# Sequence changes in a minibinder for an AHH domain-containing protein

The target is an AHH domain-containing protein from Sphingomonadaceae.

Target sequence: MMRFSMINRKNDVGYVPGFQRHHLIPLQAASIAEIRKPLDAMGRGGFDFDNFVTNGVLLPSDEHLALKTGHPLHRGPHPRYNELVIERLLLIIRLSKQINEEVQRKVFFRLRIGLLQSTLRKALIGSPLPVFRLNKRDPGLSSSDFAELDSCVDALYTATHWPPVKSQDLT

Starting binder sequence: MSLKYFLYKQLAKVEEAMDALQEQFSEFIDSEDSEIYFEVYRKINDVLEDIQDELEDQLDEVQQ

All structures and binding effects here come from predicted complexes and their computed scores, not from measurement.

## 1. Gln22→Tyr/Phe38→Glu

In the binder's first helix, Gln22 rests against target Arg75 and hydrogen-bonds to the Gly76 backbone, while Phe38, in its second helix, has no steady target contact. What does Gln22→Tyr/Phe38→Glu do?

Predicted affinity increases, and this mutant becomes the parent sequence. Tyr22 lies against target Arg75 and Gly76. Its broad ring may cover this loop better, though the mutations are not tested separately.

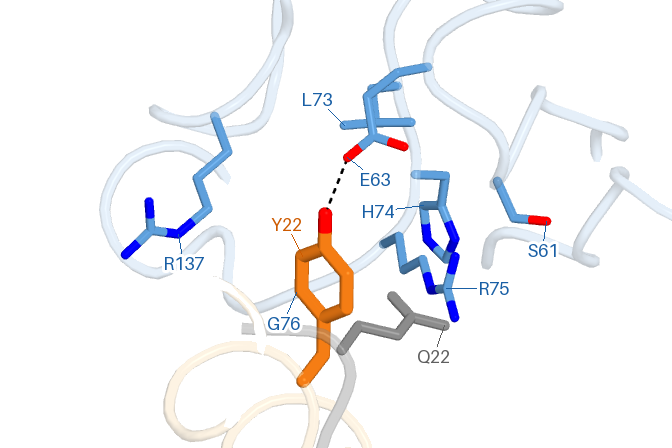
Gln22→Tyr, with the old side chain gray, the new one orange and target residues, including Arg75 and Gly76, blue. Dashes in these pictures mark polar contacts in a single prediction; the description keeps to bonds found in a majority of the models.

## 2. Glu27→Tyr/Glu56→Gly

Binder Glu27 grazes target Arg137; Glu56, in the second helix, touches target Ser5 and forms salt bridges with Arg9 and Arg21. How does Glu27→Tyr/Glu56→Gly fare?

It is inferior by the score. Tyr27 finds no steady partner, and Gly56 only brushes Ser5. Losing the acid between the arginines is the likely cost, and glycine also tends to weaken helices.

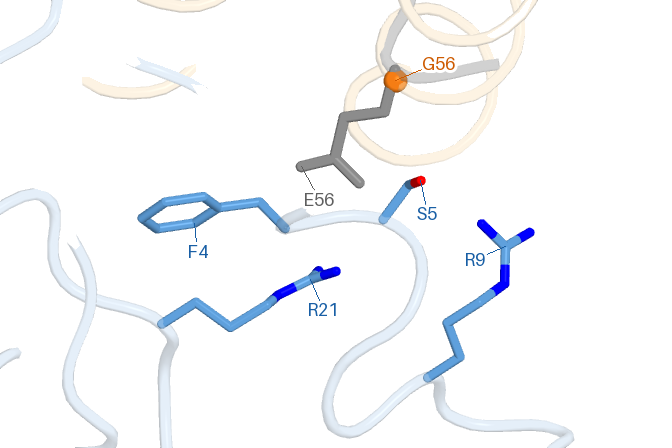
Glu56→Gly beside target Ser5, Arg9 and Arg21.

## 3. Glu15→Tyr/Glu23→Asp

Along the first helix, Glu15 hydrogen-bonds to target His23, and binder Glu23 touches target Pro77 while pairing with Lys136 and Arg137. What follows from Glu15→Tyr/Glu23→Asp?

The modelled interface deteriorates, and the binder cannot be placed reliably. A bulky ring or a shorter acid might fit these polar sites poorly, but there are no dependable contacts to check.

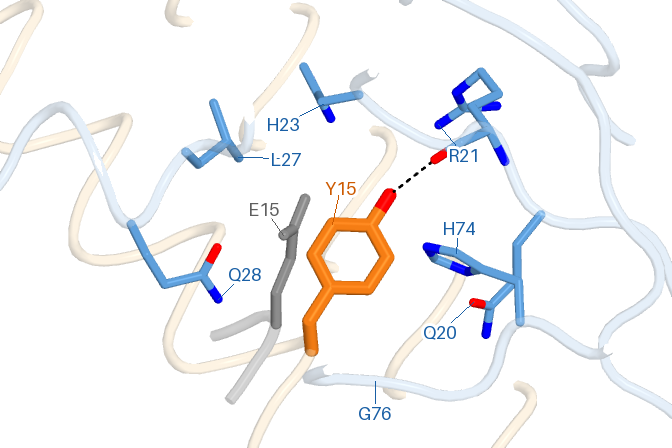
Glu15→Tyr near target His23, Leu27 and Gln28.

## 4. Tyr5→His/Glu16→Arg/Tyr41→His/Leu59→Tyr

In the first helix, Tyr5 lies against target Ala30, Arg36 and Asp40, and Glu16 hydrogen-bonds to target Gln28. In the second, Tyr41 hydrogen-bonds to target Arg75 and Leu59 touches target Asp50. What would you expect of Tyr5→His/Glu16→Arg/Tyr41→His/Leu59→Tyr?

It is predicted to destabilize the complex greatly, and no trustworthy arrangement emerges. Reduced packing at position 5 is one possible cause among several.

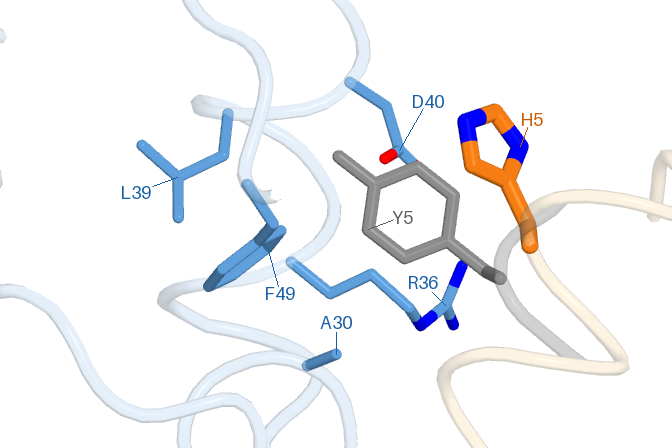
Tyr5→His among target Ala30, Arg36 and Asp40.

## 5. Asp19→Asn/Phe28→Ser/Gln52→Glu/Gln63→Arg

Binder Asp19 sits against target Gly76 and Pro77, while binder Phe28 has no steady partner. In the second helix, Gln52 hydrogen-bonds to target Arg21, and Gln63 skims several target residues, including Arg3 and Asp50. Does Asp19→Asn/Phe28→Ser/Gln52→Glu/Gln63→Arg help or hurt?

Predicted affinity decreases sharply. The binder's placement is too uncertain for contacts to explain why.

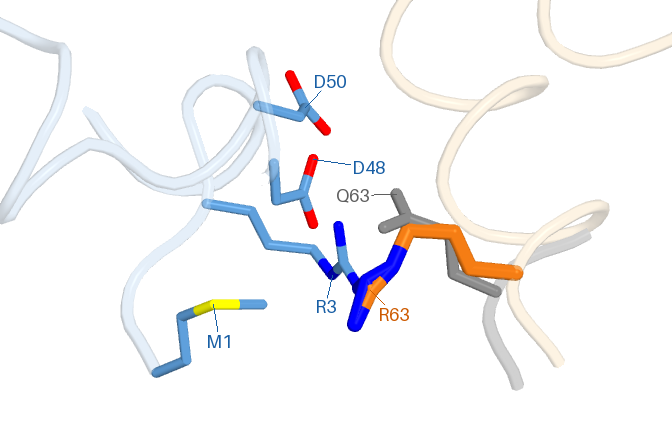
Gln63→Arg near target Met1, Arg3, Asp48 and Asp50.

## 6. Tyr8→Trp/Leu59→Tyr

Tyr8, in the first helix, nestles against target Leu27, Ala30 and Phe49 and hydrogen-bonds to Asp48; binder Leu59 touches target Asp50. What comes of the larger side chains in Tyr8→Trp/Leu59→Tyr?

This mutant is far inferior by the score and has no reliable bound position. Tryptophan lacks tyrosine's hydroxyl and may crowd the site, but Leu59→Tyr, also present in mutant 4, could be responsible.

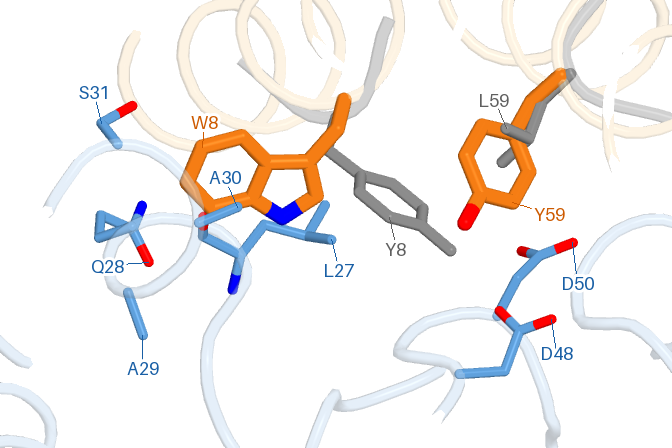
Tyr8→Trp/Leu59→Tyr laid onto the parent's pose, near target Leu27, Ala30, Asp48 and Asp50.

## 7. Ala12→Val/Gln52→Asp

Ala12, in the first helix, touches target Leu27 and Gln28, and binder Gln52 hydrogen-bonds to target Arg21. Which way does Ala12→Val/Gln52→Asp move the prediction?

The modelled interface deteriorates. Val12 keeps the same neighbours and Asp52 gains a salt bridge to Arg21, but binder Glu16 and Glu23 lose their links to target Gln28 and Lys136, respectively. Such losses may outweigh the new charge pair.

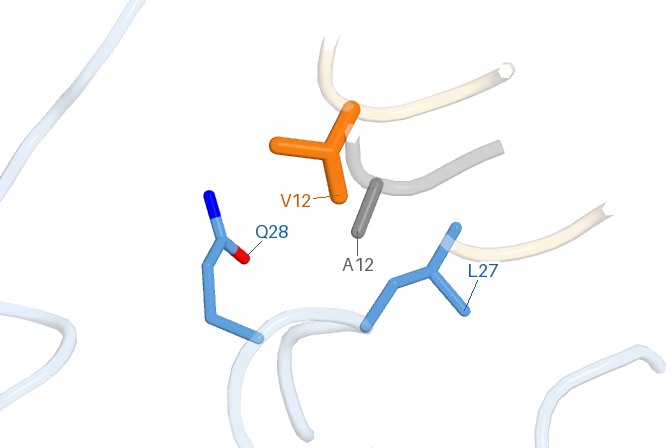
Ala12→Val beside target Leu27 and Gln28.

## 8. Glu49→Ala/Glu56→Asp

In the second helix, Glu49 only just reaches target Lys10, whereas Glu56 bridges target Arg9 and Arg21. What happens with Glu49→Ala/Glu56→Asp?

Predicted affinity decreases. Ala49 has no steady contact, and Asp56 keeps target Ser5 and Arg21 but loses Arg9. This suggests that position 56 needs reach as well as negative charge.

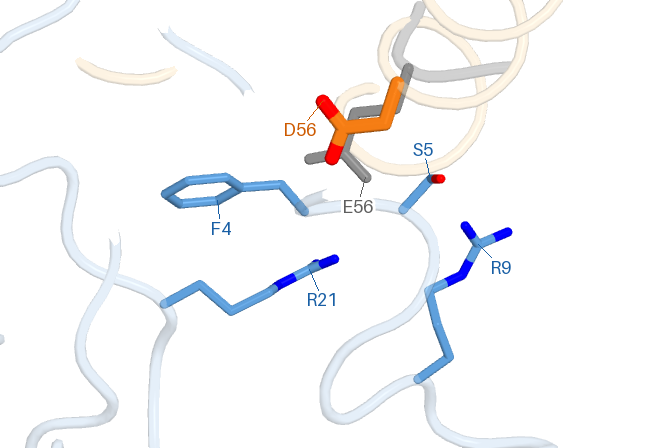
Glu56→Asp with target Ser5, Arg9 and Arg21.

## 9. Glu23→Asp/Asp46→Glu

Binder Glu23 pairs with target Lys136 and Arg137, and Asp46, in the second helix, grazes target Lys10. What is the net effect of shortening one acid and lengthening the other in Glu23→Asp/Asp46→Glu?

The exchange is predicted to destabilize the complex. Glu46 gains a salt bridge to Lys10, but Asp23 loses Lys136, and binder Glu56 lets go of target Arg9. Mutant 3 also carries Asp23, so its shorter reach may be a liability.

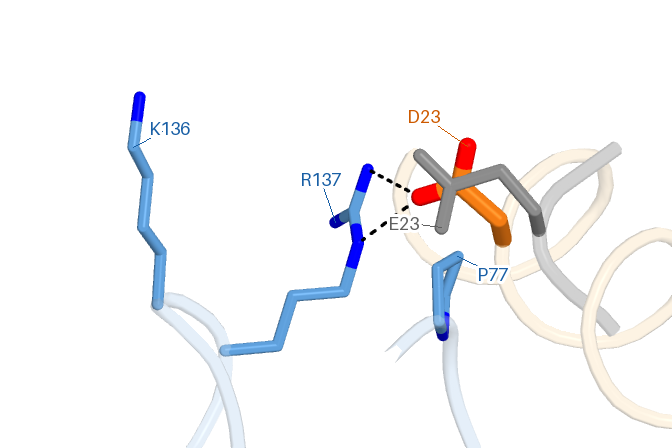
Glu23→Asp near target Pro77, Lys136 and Arg137.

## 10. Ala12→Gly/Glu56→Lys

Binder Ala12 meets target Leu27 and Gln28, and binder Glu56 pairs with target Arg9 and Arg21. Where does Ala12→Gly/Glu56→Lys lead?

The modelled interface deteriorates severely, leaving no credible placement. Lysine probably repels the arginines, while glycine may loosen the first helix.

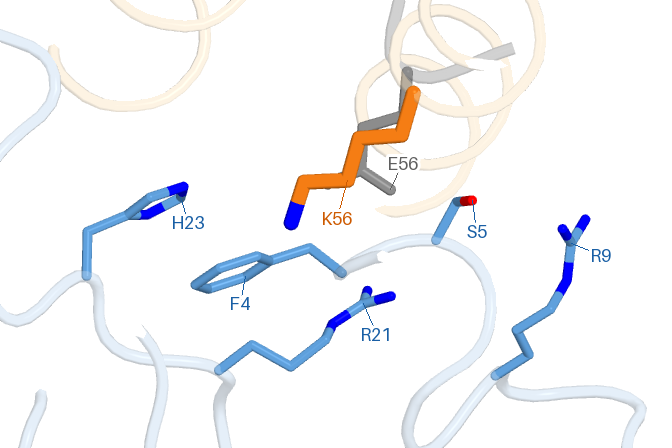
Glu56→Lys near target Arg9, Arg21 and His23.

## 11. Lys9→Ile/Phe25→Arg/Phe28→Asn/Arg42→Asp

In the first helix, Lys9 brushes target Ser31. Phe25 and Phe28, farther along it, and Arg42, in the second helix, make no steady target contact. How does Lys9→Ile/Phe25→Arg/Phe28→Asn/Arg42→Asp compare with the parent sequence, still mutant 1?

Predicted affinity increases greatly, making this the new parent sequence. Ile9 settles against target Ala30 and Ser31, binder Lys4 pairs with target Asp48, and binder Tyr8 trades its hydrogen bond to Asp48 for one to the target's Phe49 backbone. Isoleucine plausibly extends the nonpolar contact, although the other mutations, still without steady partners, could contribute indirectly.

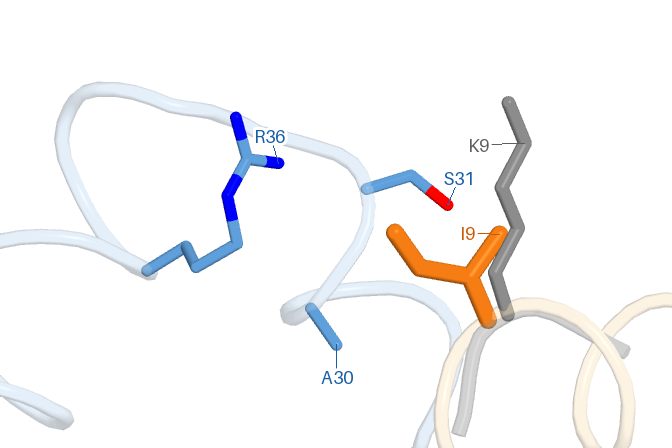
Lys9→Ile beside target Ala30, Ser31 and Arg36.

## 12. Ser26→Asp/Asn45→Phe

Ser26, in the first helix, touches target Arg137; Asn45, in the second, has no lasting contact. What does Ser26→Asp/Asn45→Phe bring?

It is predicted to stabilize the complex and becomes the parent sequence. Asp26 forms a salt bridge with target Arg75 and a backbone hydrogen bond with Arg137, while Phe45 finds no steady partner. An acid between these arginines seems the likelier contributor, though it is not tested alone.

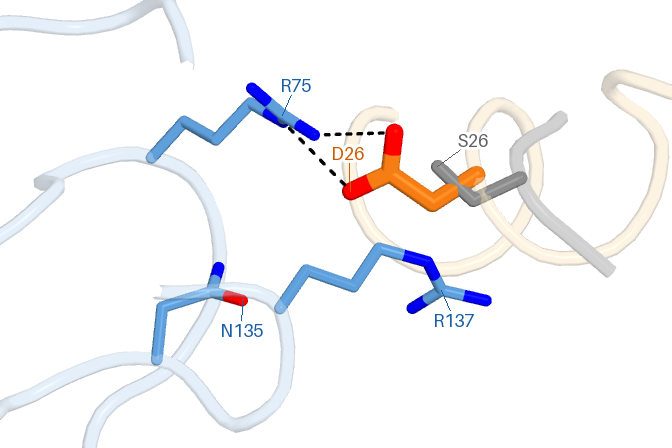
Ser26→Asp with target Arg75, Asn135 and Arg137.

## 13. Tyr5→Ser/Tyr8→Ile/Asp19→Asn/Asp26→Gln

Binder Tyr5 and Tyr8 now cover a target patch including Leu27, Ala30, Leu39 and Phe49. Binder Asp19 touches target Gly76 and Pro77, and Asp26 pairs with target Arg75. What results from Tyr5→Ser/Tyr8→Ile/Asp19→Asn/Asp26→Gln?

By the score, it is far inferior. Ser5 offers only a hydrogen bond to target Asp40, and Ile8 still packs but loses the hydrogen bonds to target Phe49 and Asp50. Asn19 gains one to the Gly76 backbone, while Gln26 loses the salt bridge. The missing rings and charge probably outweigh the gains.

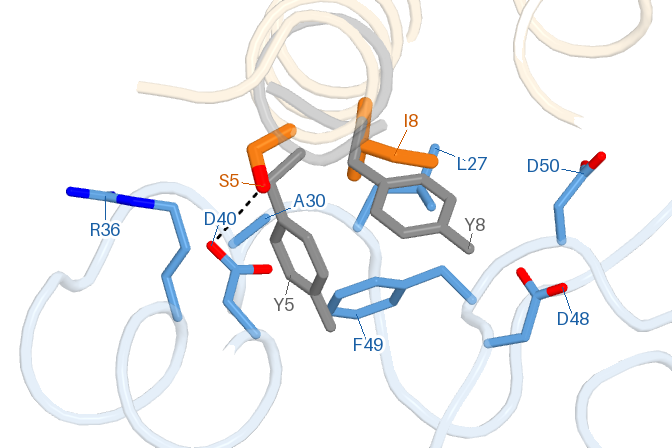
Tyr5→Ser/Tyr8→Ile near target Leu27, Ala30, Asp40 and Phe49.

## 14. Glu56→Leu/Gln63→Glu

Binder Glu56 bridges target Arg9 and Arg21, and binder Gln63 now hydrogen-bonds to target Arg3 and Asp50. Is Glu56→Leu/Gln63→Glu a gain or a loss?

Predicted affinity decreases. Leu56 lies against target Phe4 and Ser5 but cannot form salt bridges, and Glu63 sits near the like-charged target Asp48. Either change could account for the result.

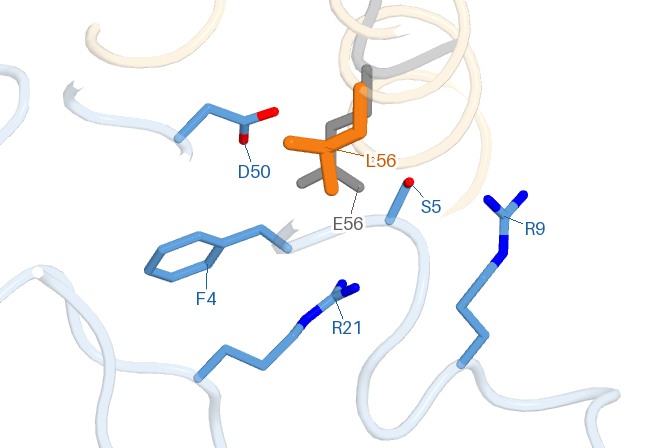
Glu56→Leu among target Phe4, Ser5, Arg9 and Arg21.

## 15. Tyr5→His/Tyr22→Ile

Binder Tyr5 contacts target Ala30, Arg36, Leu39, Asp40 and Phe49. Binder Tyr22 lies on target Arg75 and Gly76 and hydrogen-bonds to Gln20. How does the complex respond to Tyr5→His/Tyr22→Ile?

The modelled interface deteriorates markedly, and the binder shifts. His5 retains only Arg36, while Ile22 loses Gly76 and the hydrogen bond. The tyrosines may anchor opposite ends of the first helix.

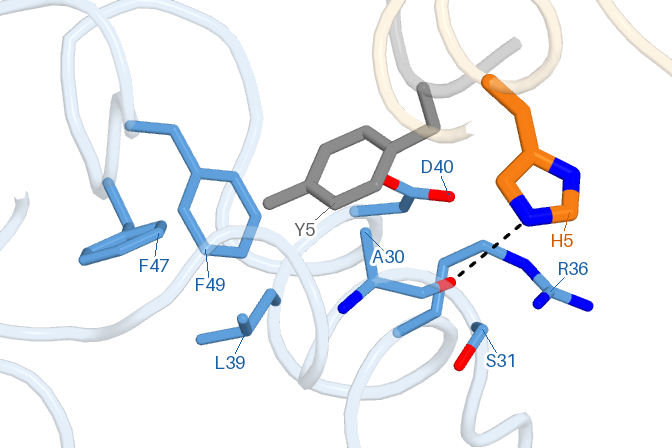
Tyr5→His near target Arg36, Leu39, Asp40 and Phe49.

## 16. Glu15→Gln/Glu56→Leu

Binder Glu15 now hydrogen-bonds to target Gln28, and Glu56 still pairs with target Arg9 and Arg21. What does removing both charges with Glu15→Gln/Glu56→Leu do?

The mutant is inferior by the score, so the parent sequence stays. Gln15 has no steady contact, and Leu56 again touches target Phe4 and Ser5. As in mutant 14, nonpolar packing seems a poor substitute for the salt bridges.

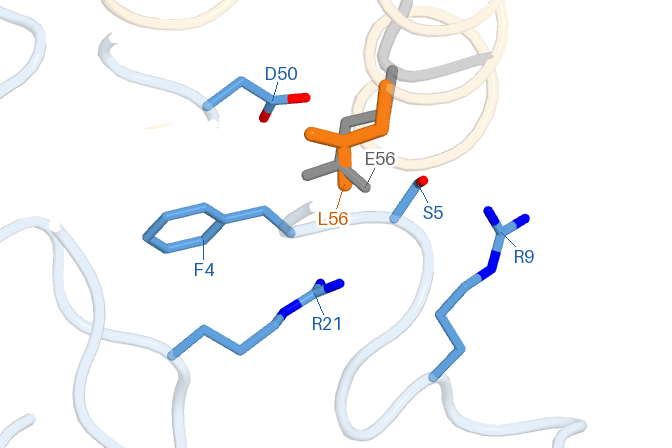
Glu56→Leu beside target Phe4, Ser5, Arg9 and Arg21.

## What the predictions favor

The best design is mutant 12, which also carries the mutations of mutants 1 and 11 and is far superior to the start by the score.

Final sequence: MSLKYFLYIQLAKVEEAMDALYEQRDENIDSEDSEIYEEVYDKIFDVLEDIQDELEDQLDEVQQ

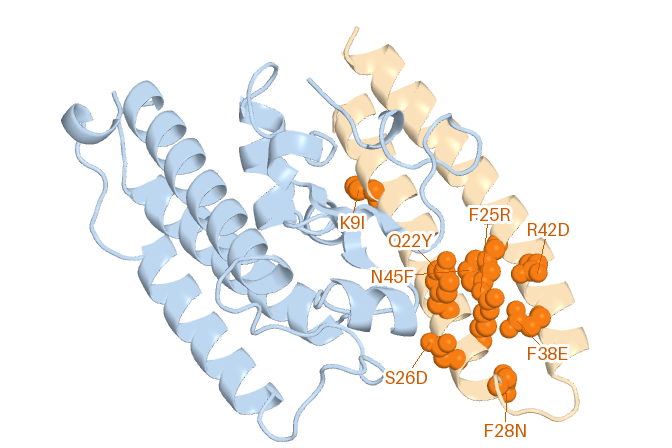
The whole final complex, with the target pale blue, the binder pale orange and side chains that differ from the start as orange spheres.

Because every mutant combines mutations, preferences at single positions are inferences. On the binder's first helix, the predictions favor tyrosines at 5 and 8, isoleucine at 9 and alanine at 12, covering the target surface around Leu27, Ala30, Leu39 and Phe49. Farther along, they favor tyrosine at 22 against target Arg75 and Gly76, glutamate at 23 beside target Pro77, and aspartate at 26 between target Arg75 and Arg137.

On the second helix, they favor acids facing the target's Arg3, Arg9, Lys10 and Arg21. Binder Glu56, long enough to reach both Arg9 and Arg21, has the most support; Glu49, Asp53, Asp57 and Asp60 add further modelled salt bridges, and glutamines at 52 and 63 supply hydrogen bonds.

The predictions argue against replacing the interface tyrosines, putting glycine into the helices, adding an acid near target Asp48, and shortening, neutralizing or reversing the charged side chain at binder position 56.